A glutamate sits amid lysines and arginines in the helical stretch near the C-terminus of our target, a DUF3617 family protein from Methylobacteriaceae. The binder facing it is an antibody Fv. All structures and binding outcomes here come from computer prediction, and none has been measured.

Target sequence: MLSSHGYSATITSLTGADTNSASMTGRVTREDAKEECERNSSNGEGLKPKALRACVEGTMKVEVGKSYGATADCAARSINASFGGRFMVQSDGAGSVRILDSKRQDLGGSTASGAPSIEDQFGKLCPATFERLKRKRT

Starting design: VH: EVQLVQSGAEVKKPGASVKVSCKASGFNINSYSMHWVRQRPGQGLEWIGWINRRVKITMFDPKFQGKARITVDASISTAYLELSRLRSDDTAVYYCSRLDAEYWGQGTLVTVSS VL: AVVMTQTPLSLPVTLGQPASISCKSSQSLLDGDGDTQLNWFQQRPGQSPKRLIYLASKRASGVPDRFSGSGSGTDFTLKISRVEAEDLGVYYCWQDLQPPYTFGQGTKLEIK

Structure prediction before any mutation:
């Protein structure tokens, strides 16, 4: 999730995956906006077609021309997140990872902390590294 | 008892497309990346690409970018490799493999001839 | 891309003798945890590949102890202490450090 608003963004460039200089950029597409609009239906039943189109068009008006980027050093397990900040990624020993801030404090798993977005971005930048981290101690 | 069972042999003409399936059992296909590998007659193994379901990315060797597509239908625990614009030098055995390369499908022979 | 170079490409052997296969990578395969992301596969005639060695030196489940892997950095070796008839086939090294994941050319192990 490259967008600061929690939207999924489509990767437009990914270079150096799993290296010490991994970098990606992305943009929100109409399909990304459609997925987000469907996910955020207030009643869980999905939007009617007219309301869905209005949600998508509104999202695209905000997102047009915007590009999001993130970088990682996969060997060091560090990431510069798309919304800013530098984080560390470590195995939690139980099939997942934990995200640490620059003071080595565990962010926990809440969406307000940004940890789910950081995990997603790291997994895209360092996919083999991420799979290896998740499998430690299993 | 992890198993990867691939679809049967295919004969195609140049310019056609083929879609090879790889049905997984004994594990959750959403929990593992899946590799595709080919072996042309008398030649070595070539990595085609992989799909990582957790982070929703596919990656390919540059030789296959734009020629290969990799998808998963999790509802039937099946990964797919689709090759387009087939040429005679695409004649090969195509293997699926789980991320750890511990488990391999039996291979699918694709023959491309006029 | 990381280039994997195997030598020799053909290795004639006598049963009961040792065999040694070399693999060189164009860059270090060491990851951030100090693990070396190098694998060895065996492919018997008409069969799918089977992993023998992972992390450069660890034997996969069910692999006889006559197979051993060694090396670090860019230079790796697969050894068979005493070749048996069932060991005939083609051996590949493979790096899974970073995409594109690449195989060596293969080494065919065959009877003299």
């Amino acid at each position: 999730m490259l967008s600061s608003h929690g939207y999924s963004a489509t990767i437009t460039s990914l270079t150096g995956a799993d290296t010490n200089s991994a970098s990606m950029t992305g943009r929100v597409t109409r399909e990304d906006a459609k997925e987000e609009c469907e996910r955020n239906s207030s009643n869980g039943e999905g939007l009617k077609p007219k309301a869905l189109r209005a949600c998508v068009e509104g999202t695209m008006k905000v997102e047009v021309g915007k590009s999001y980027g993130a970088t990682a050093d996969c060997a060091a397990r560090s990431i510069n997140a798309s919304f800013g900040g530098r984080f560390m990624v470590q195995s939690d020993g139980a099939g997942s990872v934990r995200i640490l801030d620059s003071k080595r404090q565990d962010l926990g798993g809440s969406t307000a902390s940004g940890a789910p977005s950081i995990e997603d971005q790291f997994g895209k930048l360092c996919p083999a590294t991420f799979e290896r981290l998740k499998r430690k101690r299993t | 008892e992890v198993q990867l069972v691939q679809s049967g042999a295919e004969v195609k003409k140049p310019g056609a497309s083929v879609k090879v399936s790889c049905k997984a059992s004994g594990f959750n296909i959403n929990s593992y990346s899946m590799h595709w590998v080919r072996q042309r007659p008398g030649q070595g193994l070539e990595w085609i690409g992989w799909i990582n379901r957790r982070v929703k990315i596919t990656m390919f060797d540059p030789k296959f970018q734009g020629k290969a597509r990799i998808t998963v239908d999790a509802s039937i625990s099946t990964a797919y490799l689709e090759l387009s614009r087939l040429r005679s030098d695409d004649t090969a055995v195509y293997y699926c493999s789980r991320l750890d390369a511990e488990y391999w499908g039996q291979g699918t022979l694709v023959t491309v001839s006029s | 891309a990381v280039v994997m170079t195997q030598t020799p490409l053909s290795l004639p052997v006598t049963l009961g003798q040792p065999a040694s296969i070399s693999c060189k990578s164009s860059q270090s395969l060491l990851d951030g945890d100090g693990d070396t992301q190098l694998n060895w596969f065996q492919q018997r005639p008409g069969q799918s590949p089977k992993r023998l060695i992972y992390l450069a030196s660890k034997r996969a489940s069910g692999v006889p102890d006559r197979f051993s892997g060694s090396g670090s950095g860019t230079d790796f070796t697969l050894k068979i202490s005493r070749v048996e008839a069932e060991d005939l086939g083609v051996y590949y090294c493979w790096q899974d450090l970073q995409p594109p994941y690449t195989f060596g050319q293969g080494t065919k192990l065959e009877i003299k």

Numbering runs sequentially along each chain and follows no antibody scheme. Binder residues are marked VH or VL, and unmarked residues belong to the target. At the start, CDR-H2 lies against the target between Glu119 and Lys134, CDR-H3 meets our glutamate, Glu131, and CDR-L1 faces Arg77, Arg132 and Lys136.

The first candidate is VH Leu99Phe, in CDR-H3, where the leucine rests against Glu131. The change is predicted to be advantageous and is kept. The phenylalanine reaches Ala128 as well as Glu131, and VH Ser33 gains hydrogen bonds to Glu131, although VL Asp31 loses its salt bridge to Arg132. The larger ring probably fills the space beside the helix more fully.

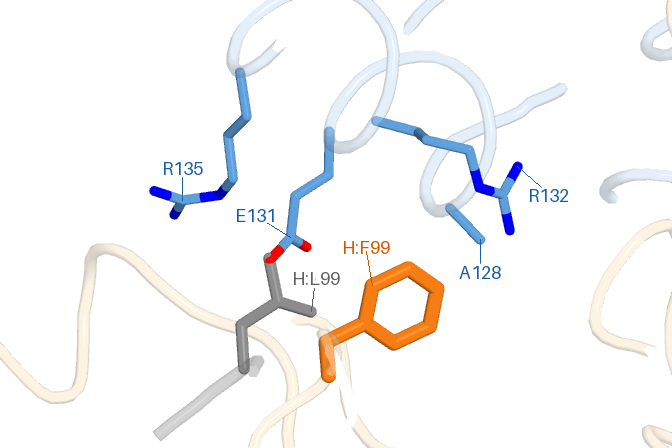
VH Leu99Phe beside Ala128, Glu131, Arg132 and Arg135, with the old side chain gray, the new one orange and target residues blue. Each close-up shows one of several predicted models, with close polar atoms joined by dashes; the description keeps to bonds found in a majority of the models.

Next is VL Gln37Ser + VL Gln98Ser. The first glutamine, in CDR-L1, lies against Arg132 and hydrogen-bonds to it, while the second, in CDR-L3, only grazes Asp18, Thr19 and Asn20. The pair comes out behind the best design so far in the prediction and is dropped. VL Ser37 has no lasting contact, and VL Ser98 just brushes Asp18. Serine is probably too short to reach Arg132, though neither change is tested alone.

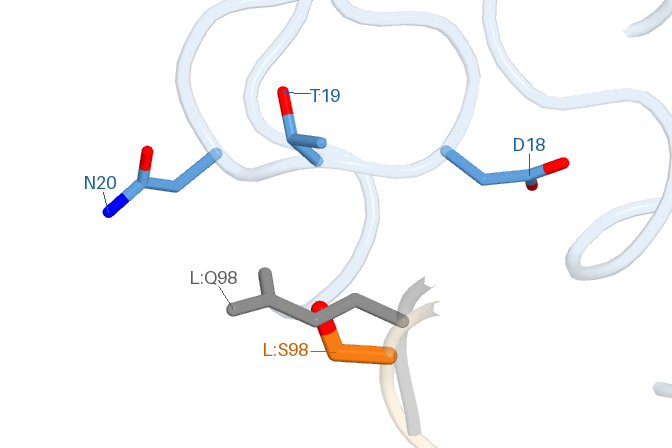
VL Gln98Ser with Asp18, Thr19 and Asn20.

VH Ala101Gly removes a methyl group from a CDR-H3 residue that makes no regular contact with the target. In the prediction it comes out ahead, and it is carried forward. The glycine also stays clear of the target. Elsewhere, VH Val55 gains contacts with Gly123 and Lys124, and a hydrogen bond to Arg132 passes from VL Gln37 to VL Leu97. A more flexible loop may let the Fv settle differently, but no direct contact explains the gain.

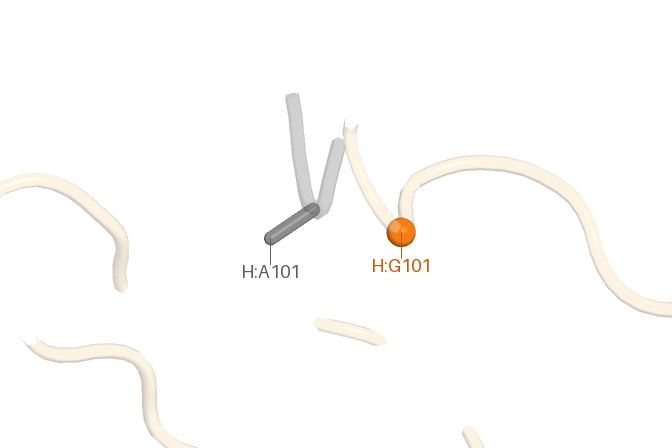
VH Ala101Gly, with no target residue near enough to draw.

In CDR-H1, VH Ser33Leu replaces a serine that makes both backbone and side-chain hydrogen bonds with Glu131. This is predicted to be severely damaging, so the serine stays. The complex cannot be modelled reliably, leaving no new contacts to inspect. Leucine lacks the hydroxyl and plausibly crowds the glutamate.

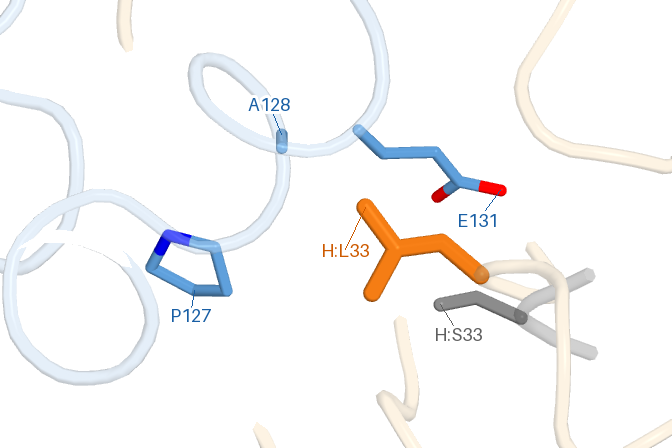
VH Ser33Leu with Pro127, Ala128 and Glu131.

Now consider VH Ser31Arg + VH Trp50Leu. The CDR-H1 serine skims Glu131, and the CDR-H2 tryptophan covers Pro127 and Ala128. The prediction puts this candidate behind, and both changes are discarded. The arginine makes a backbone hydrogen bond with Arg135, but the leucine loses touch with the target, and VH Phe99 leaves Ala128. Uncovering this nonpolar patch is a likely cost, although extra positive charge near Arg135 could also contribute.

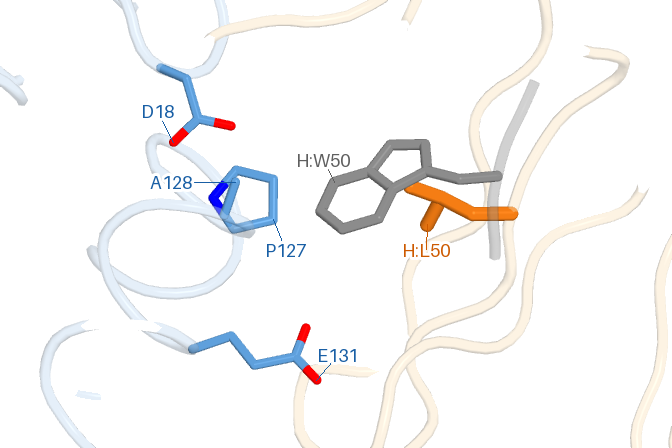
VH Trp50Leu with Asp18, Pro127, Ala128 and Glu131.

VH Tyr32Gln + VH Val55Ser alters the same two loops. The tyrosine leans on Arg135, while the valine nestles against Gly123 and Phe130 and has a backbone hydrogen bond with Lys124. The pair falls far behind in the prediction and is set aside. No dependable arrangement of the complex emerges. Both changes remove nonpolar surface, so either could be responsible.

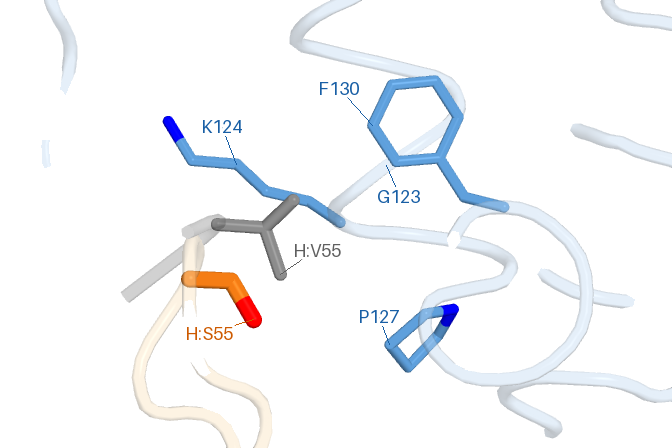
VH Val55Ser with Gly123, Lys124, Pro127 and Phe130.

VH Val55Arg changes only that valine, with its contacts to Gly123, Lys124 and Phe130. The predicted effect is strongly damaging, and the valine is retained. Again the Fv cannot be placed with confidence. A long, positive side chain presumably suits neither the compact nonpolar patch nor the neighbouring Lys124.

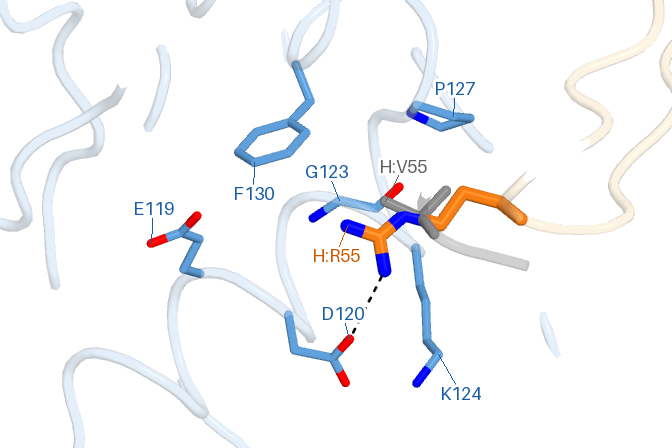
VH Val55Arg with Glu119, Asp120, Gly123, Lys124, Pro127 and Phe130.

The next candidate is VH Arg54Glu + VL Asp31Gly. The CDR-H2 arginine touches Phe130 and lies near the similarly charged Lys134; the CDR-L1 aspartate now only grazes Arg77 and Arg132. Together the changes are predicted to be advantageous, giving a new best design so far. VH Glu54 lies along Lys134 and forms a salt bridge with it. The glycine makes no stable contact, and VL Asp33 loses its salt bridge to Arg77. Turning repulsion into attraction is the likeliest explanation, but the glycine's share cannot be separated out.

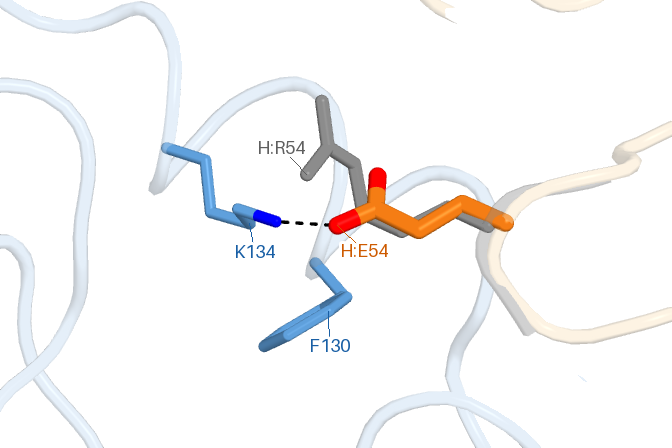
VH Arg54Glu with Phe130 and Lys134.

In VL Asp33Gly + VL Pro99Ile, the outgoing CDR-L1 aspartate forms a salt bridge with Arg132 and touches Leu133 and Lys136, and the CDR-L3 proline rests on Asp18. This candidate comes out behind in the prediction and is not kept. The glycine offers only a backbone hydrogen bond with Lys136, and the isoleucine skims Ala17 and Pro127. VL Asp96 picks up a salt bridge to Arg132, apparently too little to offset the lost side-chain contacts.

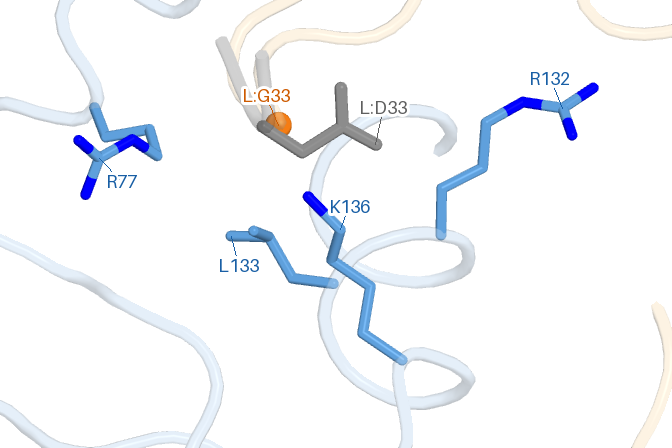
VL Asp33Gly with Arg77, Arg132, Leu133 and Lys136.

VH Phe99Pro + VL Leu97Tyr involves both CDR3 loops. The phenylalanine presses against Ala128, Glu131 and Arg132, whereas the leucine has only marginal contact with Asp18, Ala128 and Arg132. The combination is predicted to be highly damaging and is rejected. It yields no trustworthy model of the complex. Proline removes the aromatic ring and constrains the backbone, which may be enough, though the bulkier tyrosine could also interfere.

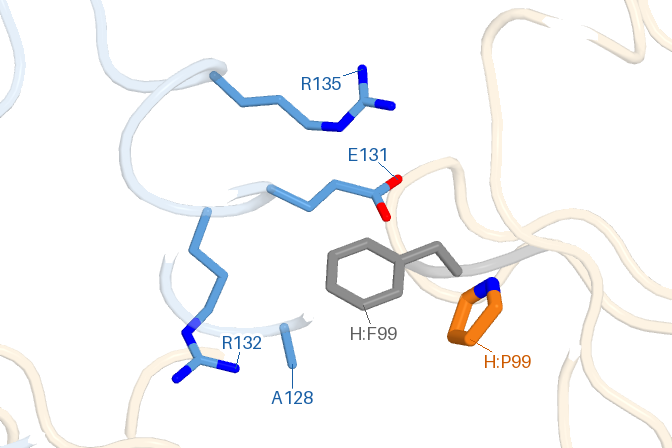
VH Phe99Pro laid onto the earlier design's pose, with Ala128, Glu131, Arg132 and Arg135.

VH Val55Asn puts a polar residue of similar size where valine meets Gly123, Lys124 and Phe130. The prediction finds it damaging, so valine remains. The asparagine lies against Lys124 but gives up Gly123 and Phe130, and VH Arg53 now sits near the like charges of Lys134 and Arg135. This suggests that the position needs nonpolar character as well as modest size.

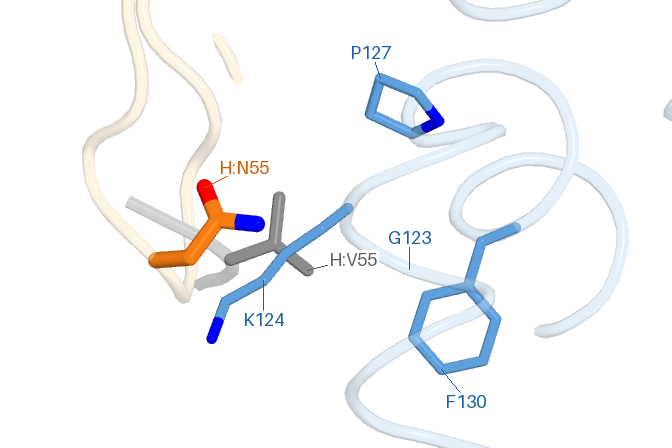
VH Val55Asn with Gly123, Lys124, Pro127 and Phe130.

VH Ser33Val + VH Val55Ile slightly enlarges both the serine bonded to Glu131 and the valine on Gly123 and Phe130. It comes out far behind in the prediction, and neither change is adopted. VH Val33 touches Glu131 and keeps the backbone hydrogen bond but loses the side-chain one. VH Ile55 shifts to Pro127, and the salt bridge from VH Glu54 to Lys134 disappears. The missing hydroxyl, the added bulk or both may be to blame.

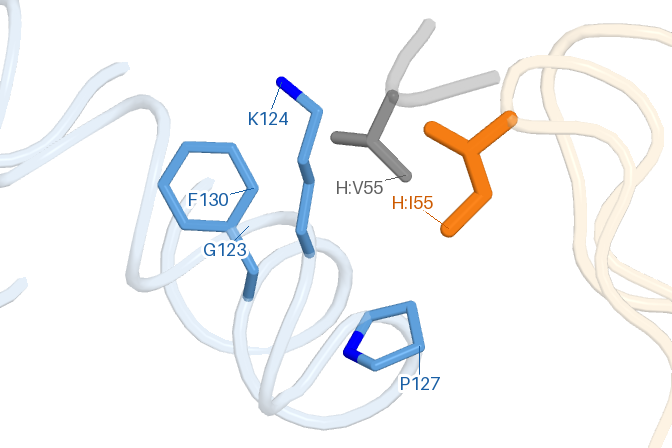
VH Val55Ile with Gly123, Lys124, Pro127 and Phe130.

Another conservative pair is VH Asp100Glu + VL Tyr101Phe. The CDR-H3 aspartate has no persistent contact, and the CDR-L3 tyrosine lightly brushes Asp18 and Ala128. This pair comes out ahead in the prediction and is kept. The phenylalanine settles on Ala128, while the glutamate just reaches Arg132. VH Val55 adds Pro127, VH Phe99 trades Ala128 for Arg135, and VH Asn52 loses its hydrogen bond to Glu131. Closer nonpolar packing and a longer reach toward the arginine are both plausible contributors.

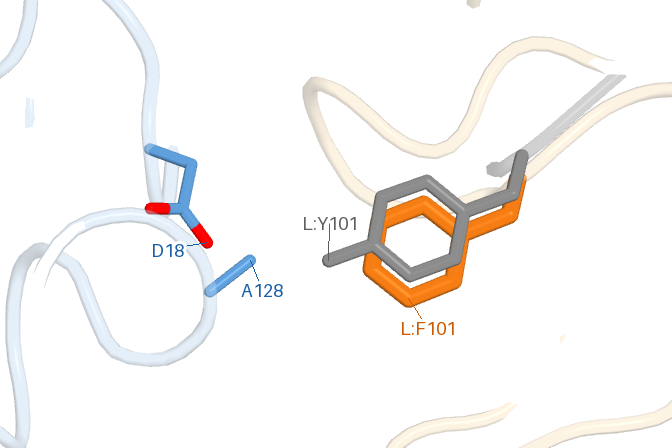
VL Tyr101Phe with Asp18 and Ala128.

VH Ser31Glu replaces a CDR-H1 serine that by now has a backbone hydrogen bond with Arg135. The change is predicted to be tolerated, with no clear gain, and the serine stays. The glutamate makes the same bond and adds no salt bridge, so the side chain probably contributes little here.

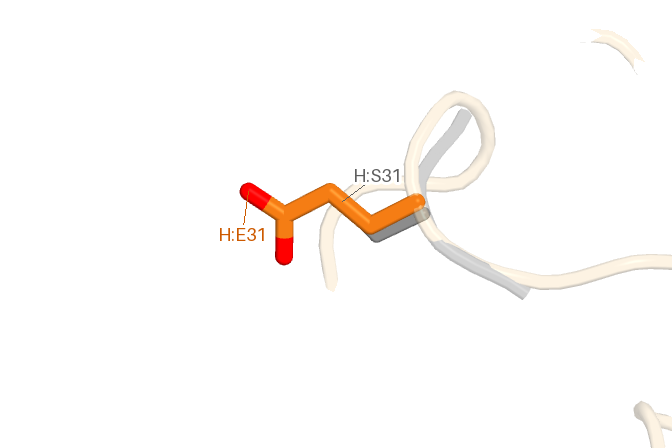
VH Ser31Glu, with no target residue near enough to draw.

The best design overall carries VH Arg54Glu + VH Leu99Phe + VH Asp100Glu + VH Ala101Gly + VL Asp31Gly + VL Tyr101Phe. It comes out far ahead of the starting design in the prediction, with a confidently modelled interface.

Final design: VH: EVQLVQSGAEVKKPGASVKVSCKASGFNINSYSMHWVRQRPGQGLEWIGWINREVKITMFDPKFQGKARITVDASISTAYLELSRLRSDDTAVYYCSRFEGEYWGQGTLVTVSS VL: AVVMTQTPLSLPVTLGQPASISCKSSQSLLGGDGDTQLNWFQQRPGQSPKRLIYLASKRASGVPDRFSGSGSGTDFTLKISRVEAEDLGVYYCWQDLQPPFTFGQGTKLEIK

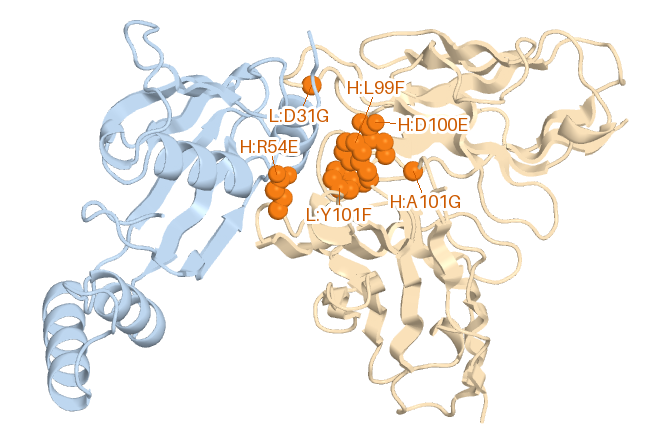
The whole final complex, with the target pale blue, the binder pale orange and side chains that differ from the start as orange spheres.

For this target, the predictions favor a binder that holds Glu131 with a small hydrogen-bonding residue, VH Ser33, and an aromatic one, VH Phe99. They favor nonpolar cover beside it: VH Trp50 over Pro127 and Ala128, VL Phe101 on Ala128, and the compact VH Val55 against Gly123, Pro127 and Phe130. Toward the basic residues they favor acids, with VH Glu54 facing Lys134 and VL Asp33 facing Arg132 and Lys136, supported by VL Gln37 against Arg132. Glycine is preferred to alanine at VH position 101, despite making no contact.

The predictions argue most directly against leucine at VH position 33 and against arginine or asparagine at VH position 55. Less certainly, because the evidence comes from paired changes, they also discourage removing the aromatic rings at the interface, shortening VL Asp33 or VL Gln37, and placing a positive charge beside Lys134.